Student: The target is a PAS domain-containing protein from Cyanophyceae, or possibly one domain of it: MIINYLNQTISQANATGIVVVDNNRKMVSLNRKFIEMWGLPSQIVSEQDEKLALEFACSQVKNPNIFIKEIQEIYIYMELEIYDIIKLKDGRLFKRTSQPQYLKEKIVGRIWTFREINQWSIEPELDFIKNKMFLFPSLG

The starting design is an 82-residue minibinder: NIEIVFEHKNPYIEERTEFTMPTSGEEPTEEELEAAIILARTTLVQLSGDSPDQIEEQENDDGSISYIINDGDNQYTATVYQ

Computed backbone of the complex, before any changes:
């Protein structure tokens, strides 16, 4: 096997975990990558309960109080967008993004995305997040 | 089902993400398709970090619709298959 970093494109299938949550905190759509990244038990997936999935995820994150506080903020200010990096207890780093899902100008739910990043990507990802926060200063 | 495929390509990487939206019947309703398109466009903007104003729309030969953002060497695509 020949590895040539100068002339090869690195390919990733299913790079991003996606979950869509409705206004009743039900996970109405999700992909397998989201399940795999968080190791969600099949029971939690089949119940589609965001609260149960969130409790399970909190057990895996290094700073669960910070993790939950940001989620509590969006249930007060539903137009908020989130762009941050989550550090898991096992050392993995997830880039997390979230924004409201609109249909006919009404918020009908929320889209969450997760992508695993490596430690040498932290500085570029932090710069991306800082730019998002400056370019998206509004609450909606 | 409505299938949405997200792609990110530049000279160094190719990334692909698949997402399936369930439909009430074999044919999606107009509302289900509209929701899928909004999700595709919204997620495309989120993944690229660009503006919805940068989205170019392309109808493909198989009837699917692709939403495309070109940003320097980066191409982000969301394709909706009904």
């Amino acid at each position: 096997m020949i590895i040539n970093y100068l002339n090869q494109t690195i390919s990733q299938a299913n790079a991003t975990g996606i979950v869509v949550v409705d206004n009743n905190r039900k996970m109405v759509s999700l992909n397998r990558k989201f399940i795999e990244m968080w190791g969600l038990p099949s029971q939690i997936v089949s119940e589609q309960d965001e609260k149960l999935a969130l409790e399970f995820a909190c057990s895996q994150v290094k700073n669960p109080n910070i993790f939950i506080k940001e989620i509590q903020e969006i249930y007060i200010y539903m137009e908020l967008e989130i762009y941050d990096i989550i550090k898991l207890k096992d050392g993995r780093l997830f880039k997390r993004t979230s924004q409201p899902q609109y249909l006919k100008e009404k918020i009908v739910g929320r889209i969450w995305t997760f992508r695993e990043i490596n430690q040498w990507s932290i500085e570029p990802e932090l710069d991306f997040i800082k730019n998002k926060m400056f370019l998206f200063p509004s609450l909606g | 089902n409505i299938e949405i495929v997200f792609e990110h390509k530049n000279p160094y990487i190719e990334e692909r993400t698949e997402f399936t939206m369930p439909t009430s019947g074999e044919e999606p309703t107009e509302e289900e398709l509209e929701a899928a398109i909004i999700l595709a466009r919204t997620t495309l903007v989120q993944l690229s970090g660009d503006s919805p104003d940068q989205i170019e729309e392309q109808e493909n030969d198989d009837g699917s619709i692709s939403y495309i953002i070109n940003d320097g060497d980066n191409q982000y695509t969301a394709t909706v298959y009904q």

How does it sit?

Tutor: All structures and binding outcomes here are computed predictions, not measurements. The binder's second strand makes backbone hydrogen bonds along the target's Q12–T16 loop. Binder F6, T17 and F19 gather around target I18, while the binder's first helix lies across target T97, Q99, L103 and I111.

Student: Is binding stronger or weaker with Y12T and E14Y?

Tutor: Weaker, by prediction. Binder Y12 and E14 originally make backbone hydrogen bonds to target I10, and E14 also to Q12. The replacements keep none of these, suggesting a loosened pairing, though neither mutation can be blamed individually.

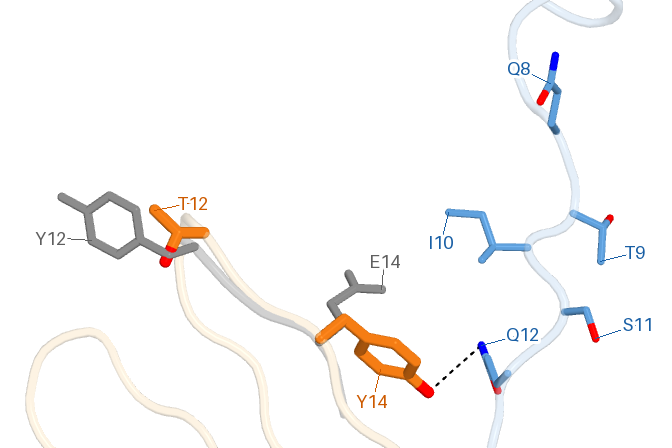
Y12T and E14Y beside target Q8–Q12, with old side chains gray, new ones orange and target residues blue. Throughout, dashed lines are the polar contacts of just the one model drawn; the text goes by what most predictions agree on, which may be fewer bonds.

Student: Would F6N help or hurt the interaction?

Tutor: It is predicted to hurt badly. Binder F6 rests against target I18, whereas the mutant cannot be placed reliably. Small, polar asparagine probably cannot supply the ring's hydrophobic cover.

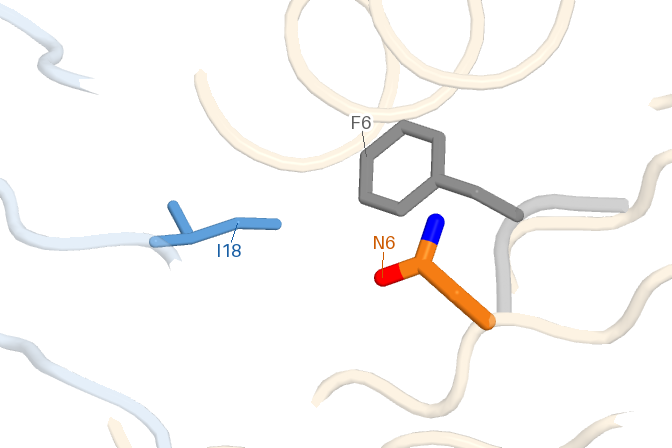
F6N beside target I18.

Student: How does T17I affect recognition of the target?

Tutor: Predicted recognition suffers greatly. Binder T17 touches target T16 and I18 and hydrogen-bonds to the backbone of A15 and T16. With isoleucine, no dependable arrangement emerges. Both side chains are branched, so the missing hydroxyl is the likely cause.

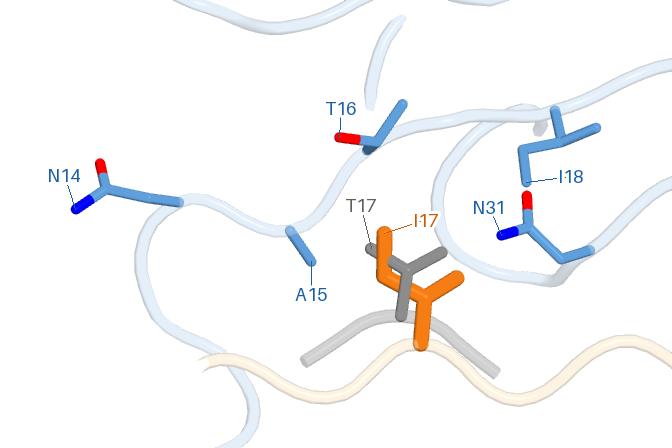
T17I among target N14, A15, T16, I18 and N31.

Student: T43F with G49R: stronger or weaker?

Tutor: Stronger in the model, making this the running best. Both original residues hardly reach the target. Now binder F43 fits against target T16, I18 and T113, while binder R49 lies against target F128 and forms a salt bridge with E125, despite positive K95 nearby. Binder D50 also pairs with target K132. Either mutation could contribute.

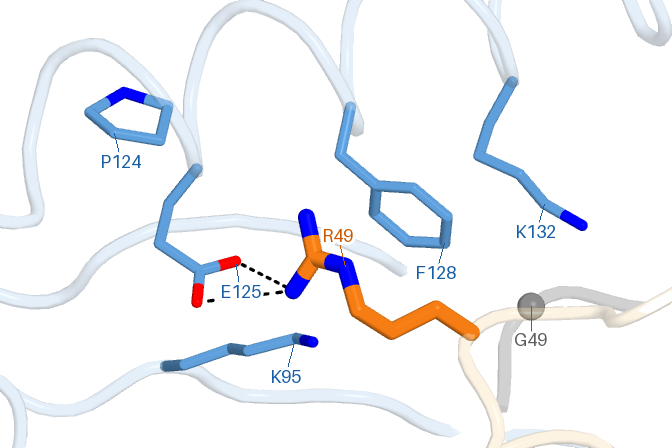
G49R near target K95, E125, F128 and K132.

Student: Would adding E15F and M21H help or hurt?

Tutor: Hurt severely, the prediction says. In the running best, binder E15 forms a salt bridge with target R115, while binder M21 only grazes the target. The mutant has no convincing placement. Losing the charge pair may explain that, but the histidine could matter too.

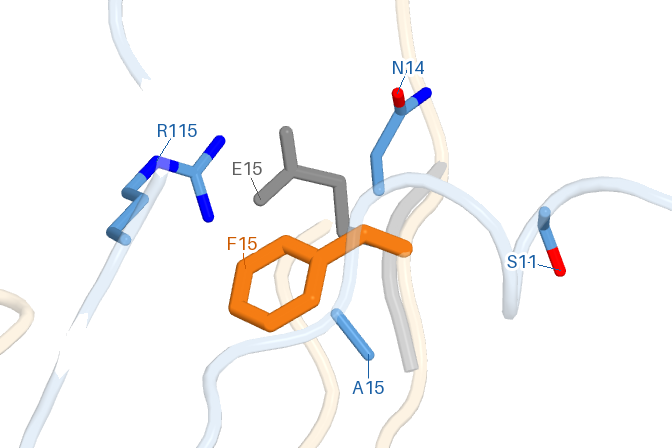
E15F laid onto the earlier design's pose, near target S11, N14, A15 and R115.

Student: What do F19Y and D50V do to recognition?

Tutor: It is expected to suffer greatly. Binder F19 contacts target I18, V20, S29, L30 and N31. Tyrosine adds a hydrogen bond to S29 but leaves L30 and N31, and valine removes the salt bridge to target K132. The new bonding apparently cannot compensate.

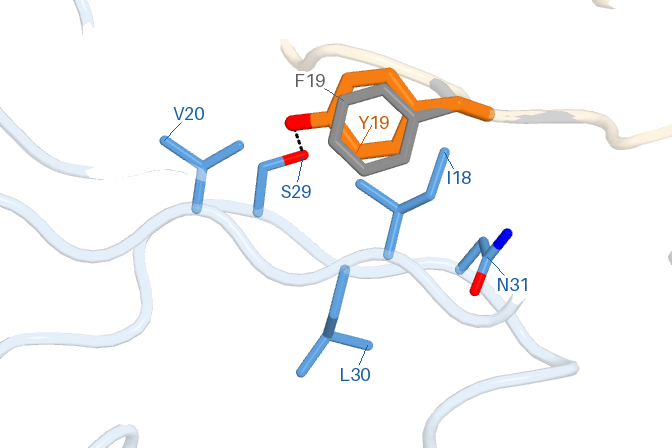
F19Y among target I18, V20, S29, L30 and N31.

Student: Is the F19L mutant stronger or weaker?

Tutor: Predicted binding is stronger, so F19L joins the running best. Leucine keeps target I18, S29 and L30, while binder L39 now reaches target V20 and the backbone of binder T20 bonds to target S29. A smaller hydrophobic residue may let its neighbours settle closer.

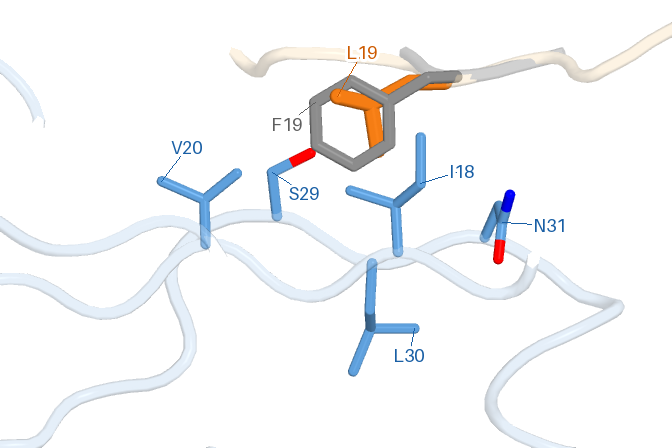
F19L among target I18, V20, S29, L30 and N31.

Student: Does L39A help or hurt?

Tutor: It hurts in the model. From the binder's helix, L39 covers target V20 and I111, and alanine seems too short to do so. Contacts gained at binder Y12 and E14 do not make up the difference.

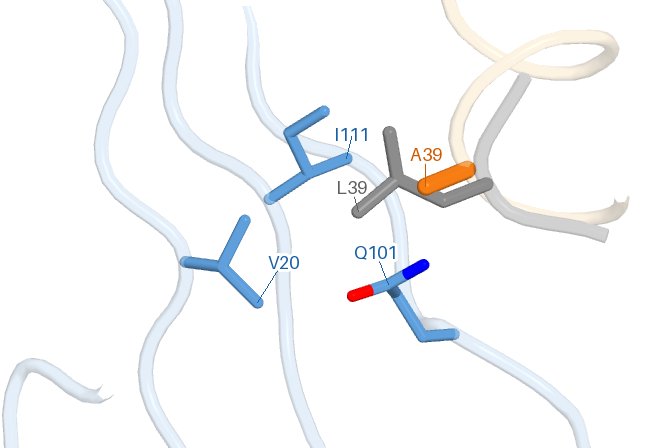
L39A near target V20, Q101 and I111.

Student: And recognition with F43T?

Tutor: It is predicted to suffer. Threonine gives up the ring's packing against target T16, I18 and T113, and binder E15 loses its salt bridge. As a single mutation, this shows that phenylalanine contributes in this background.

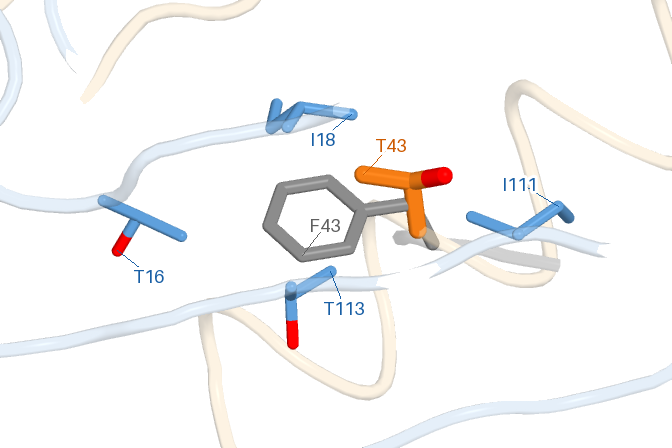
F43T near target T16, I18, I111 and T113.

Student: Which word fits P22F, stronger or weaker?

Tutor: Much weaker, as computed. Binder P22, in a loop, only brushes the target. Phenylalanine gains contacts with target V28, L30 and Q48, but the binder shifts, and its E15 and R16 lose contacts with target A15, as does E15 with R115. The local gain seems to cost the strand its alignment.

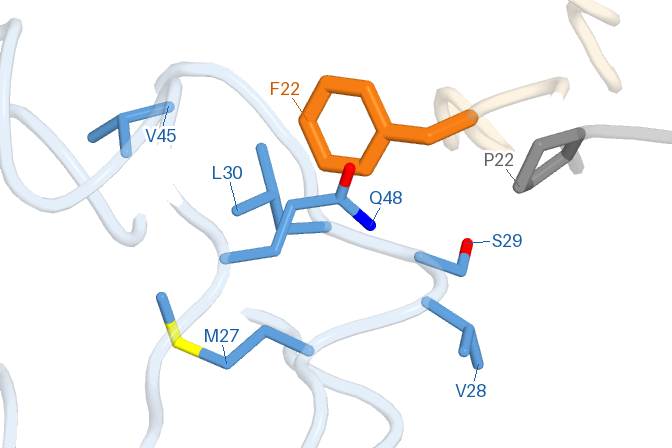
P22F near target V28, S29, L30 and Q48.

Student: Would I38M with L39Y help or hurt?

Tutor: The pair is predicted to hurt a lot. Binder position 38 keeps target Y102 but loses L103, and position 39 keeps target I111 but loses V20. These longer side chains may fit poorly between the helix and the target's sheet.

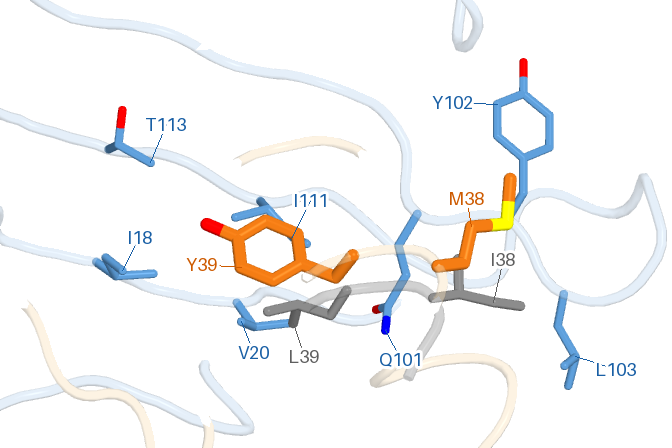
I38M and L39Y near target V20, Y102, L103 and I111.

Student: How does recognition respond to E15D and D50G?

Tutor: It suffers in the model. The shorter acid at binder position 15 trades target A15 and R115 for contacts along S11–N14, and the binder moves. Glycine also drops the salt bridge to target K132. Either loss could matter.

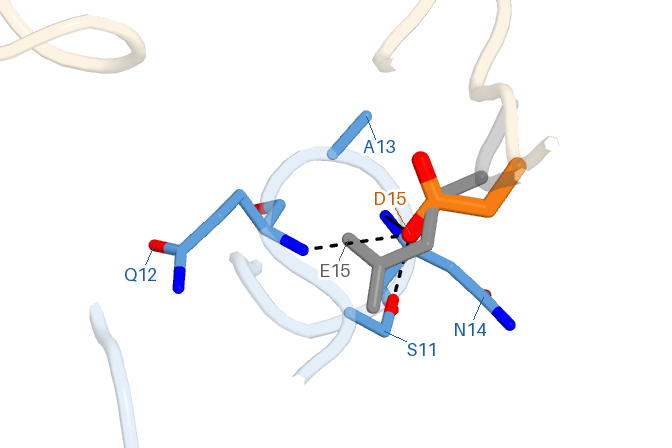
E15D near target S11–N14, with the old binder laid onto the new pose.

Student: Take A35L, I38S, L39A and F43T together: stronger or weaker?

Tutor: Stronger by prediction, and this becomes the running best. Where alanine made little contact, binder L35 leans on target L103 and bonds through its backbone to Q101. Binder S38 exchanges isoleucine's packing for hydrogen bonds to target Q101 and the Y102 backbone. Positions 39 and 43 lose their packing, but binder Q46 and L47 gain contacts.

L39A and F43T are each unfavorable alone, so context matters. Perhaps the combination seats the helix better, but no single mutation can take the credit.

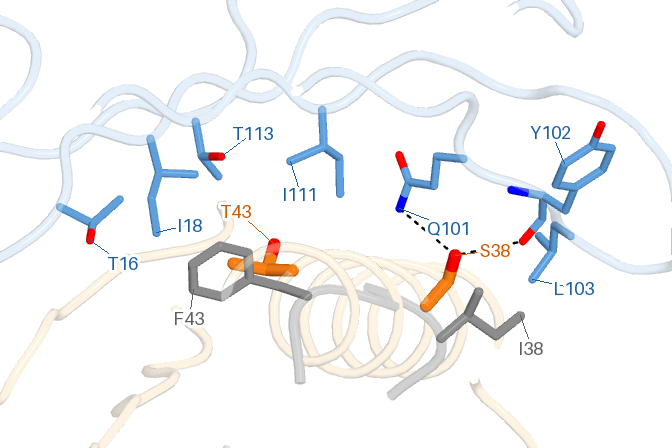
I38S and F43T near target T16, I18, Q101, Y102 and L103.

Student: Would E15D, R16L, Q46M and L47E help or hurt?

Tutor: Neither, really: predicted binding is similar, and the running best stays. Binder D15 retains the salt bridge to target R115 this time. Binder L16 loses backbone bonds to target Q12 and N14, and binder E47 largely leaves target T16. Binder M46 swaps hydrogen bonds for broader packing on the sheet, possibly offsetting those losses.

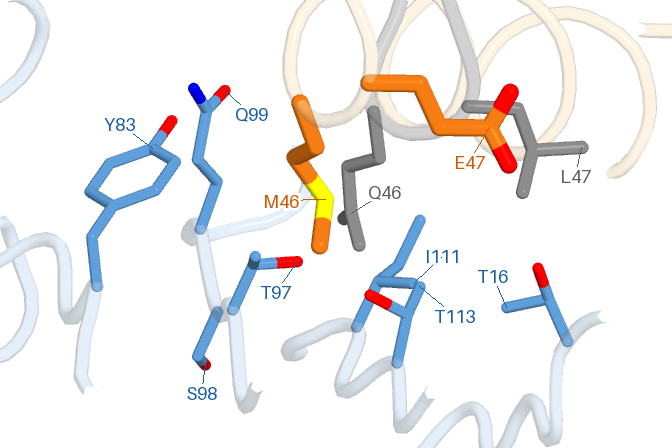
Q46M and L47E near target T16, T97, Q99, I111 and T113.

Student: What is the effect of E14W, L19I, S38N and V45E on recognition?

Tutor: It is expected to suffer. Binder W14 reaches target Q8, binder I19 trades target S29 for N31, and binder N38 and E45 behave much like their predecessors. However, binder R16 loses its backbone bonds to the target loop, a plausible cause that cannot be traced to one mutation.

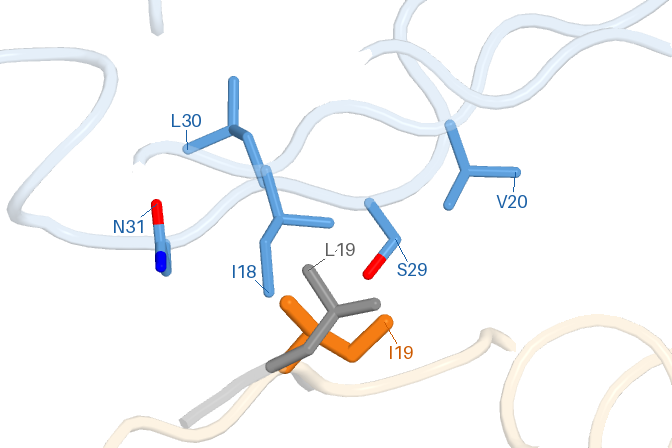
L19I among target I18, V20, S29, L30 and N31.

Student: Is V45I stronger or weaker?

Tutor: Neither; predicted binding is about equal, so valine stays. Both side chains merely skim target Q99, which probably leaves the extra carbon little to do.

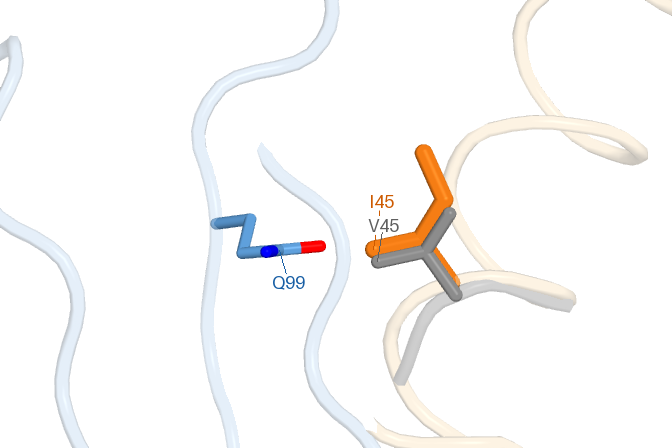
V45I beside target Q99.

Student: Which design is best overall?

Tutor: The one carrying F19L, A35L, I38S, L39A and G49R, with position 43 back at threonine. It is predicted to bind far better than the start: NIEIVFEHKNPYIEERTELTMPTSGEEPTEEELELAISAARTTLVQLSRDSPDQIEEQENDDGSISYIINDGDNQYTATVYQ

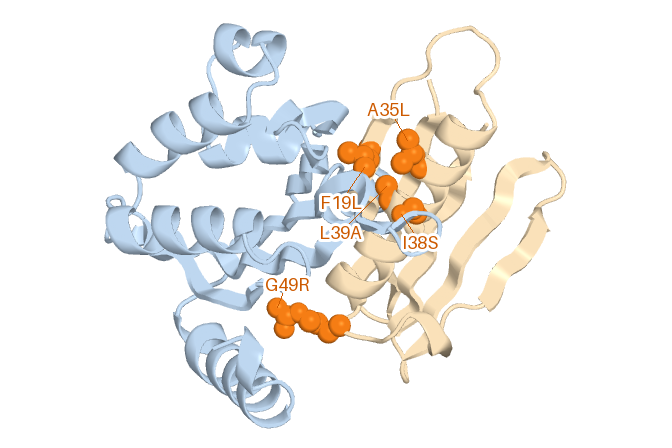
The final complex, with the target pale blue, the binder pale orange and side chains that differ from the start as orange spheres.

Student: So what does this target want from a binder?

Tutor: The predictions favor a strand whose backbone, especially at binder position 16, pairs with the target's Q12–T16 loop. On the binder, they favor threonine at 17, an acid at 15 facing target R115, and phenylalanine at 6 with leucine at 19 around target I18.

Along the helix, they favor L35 and S38 by target Q101–L103, combined with small residues at 39 and 43; with the original A35 and I38, leucine and phenylalanine do better there. Binder Q46 lies against the sheet, and R49 suits target E125 and F128.

They argue against losing the ring at 6 or the hydroxyl at 17, against a bulky aromatic at 22, and against new contacts that come at the expense of the strand's pairing.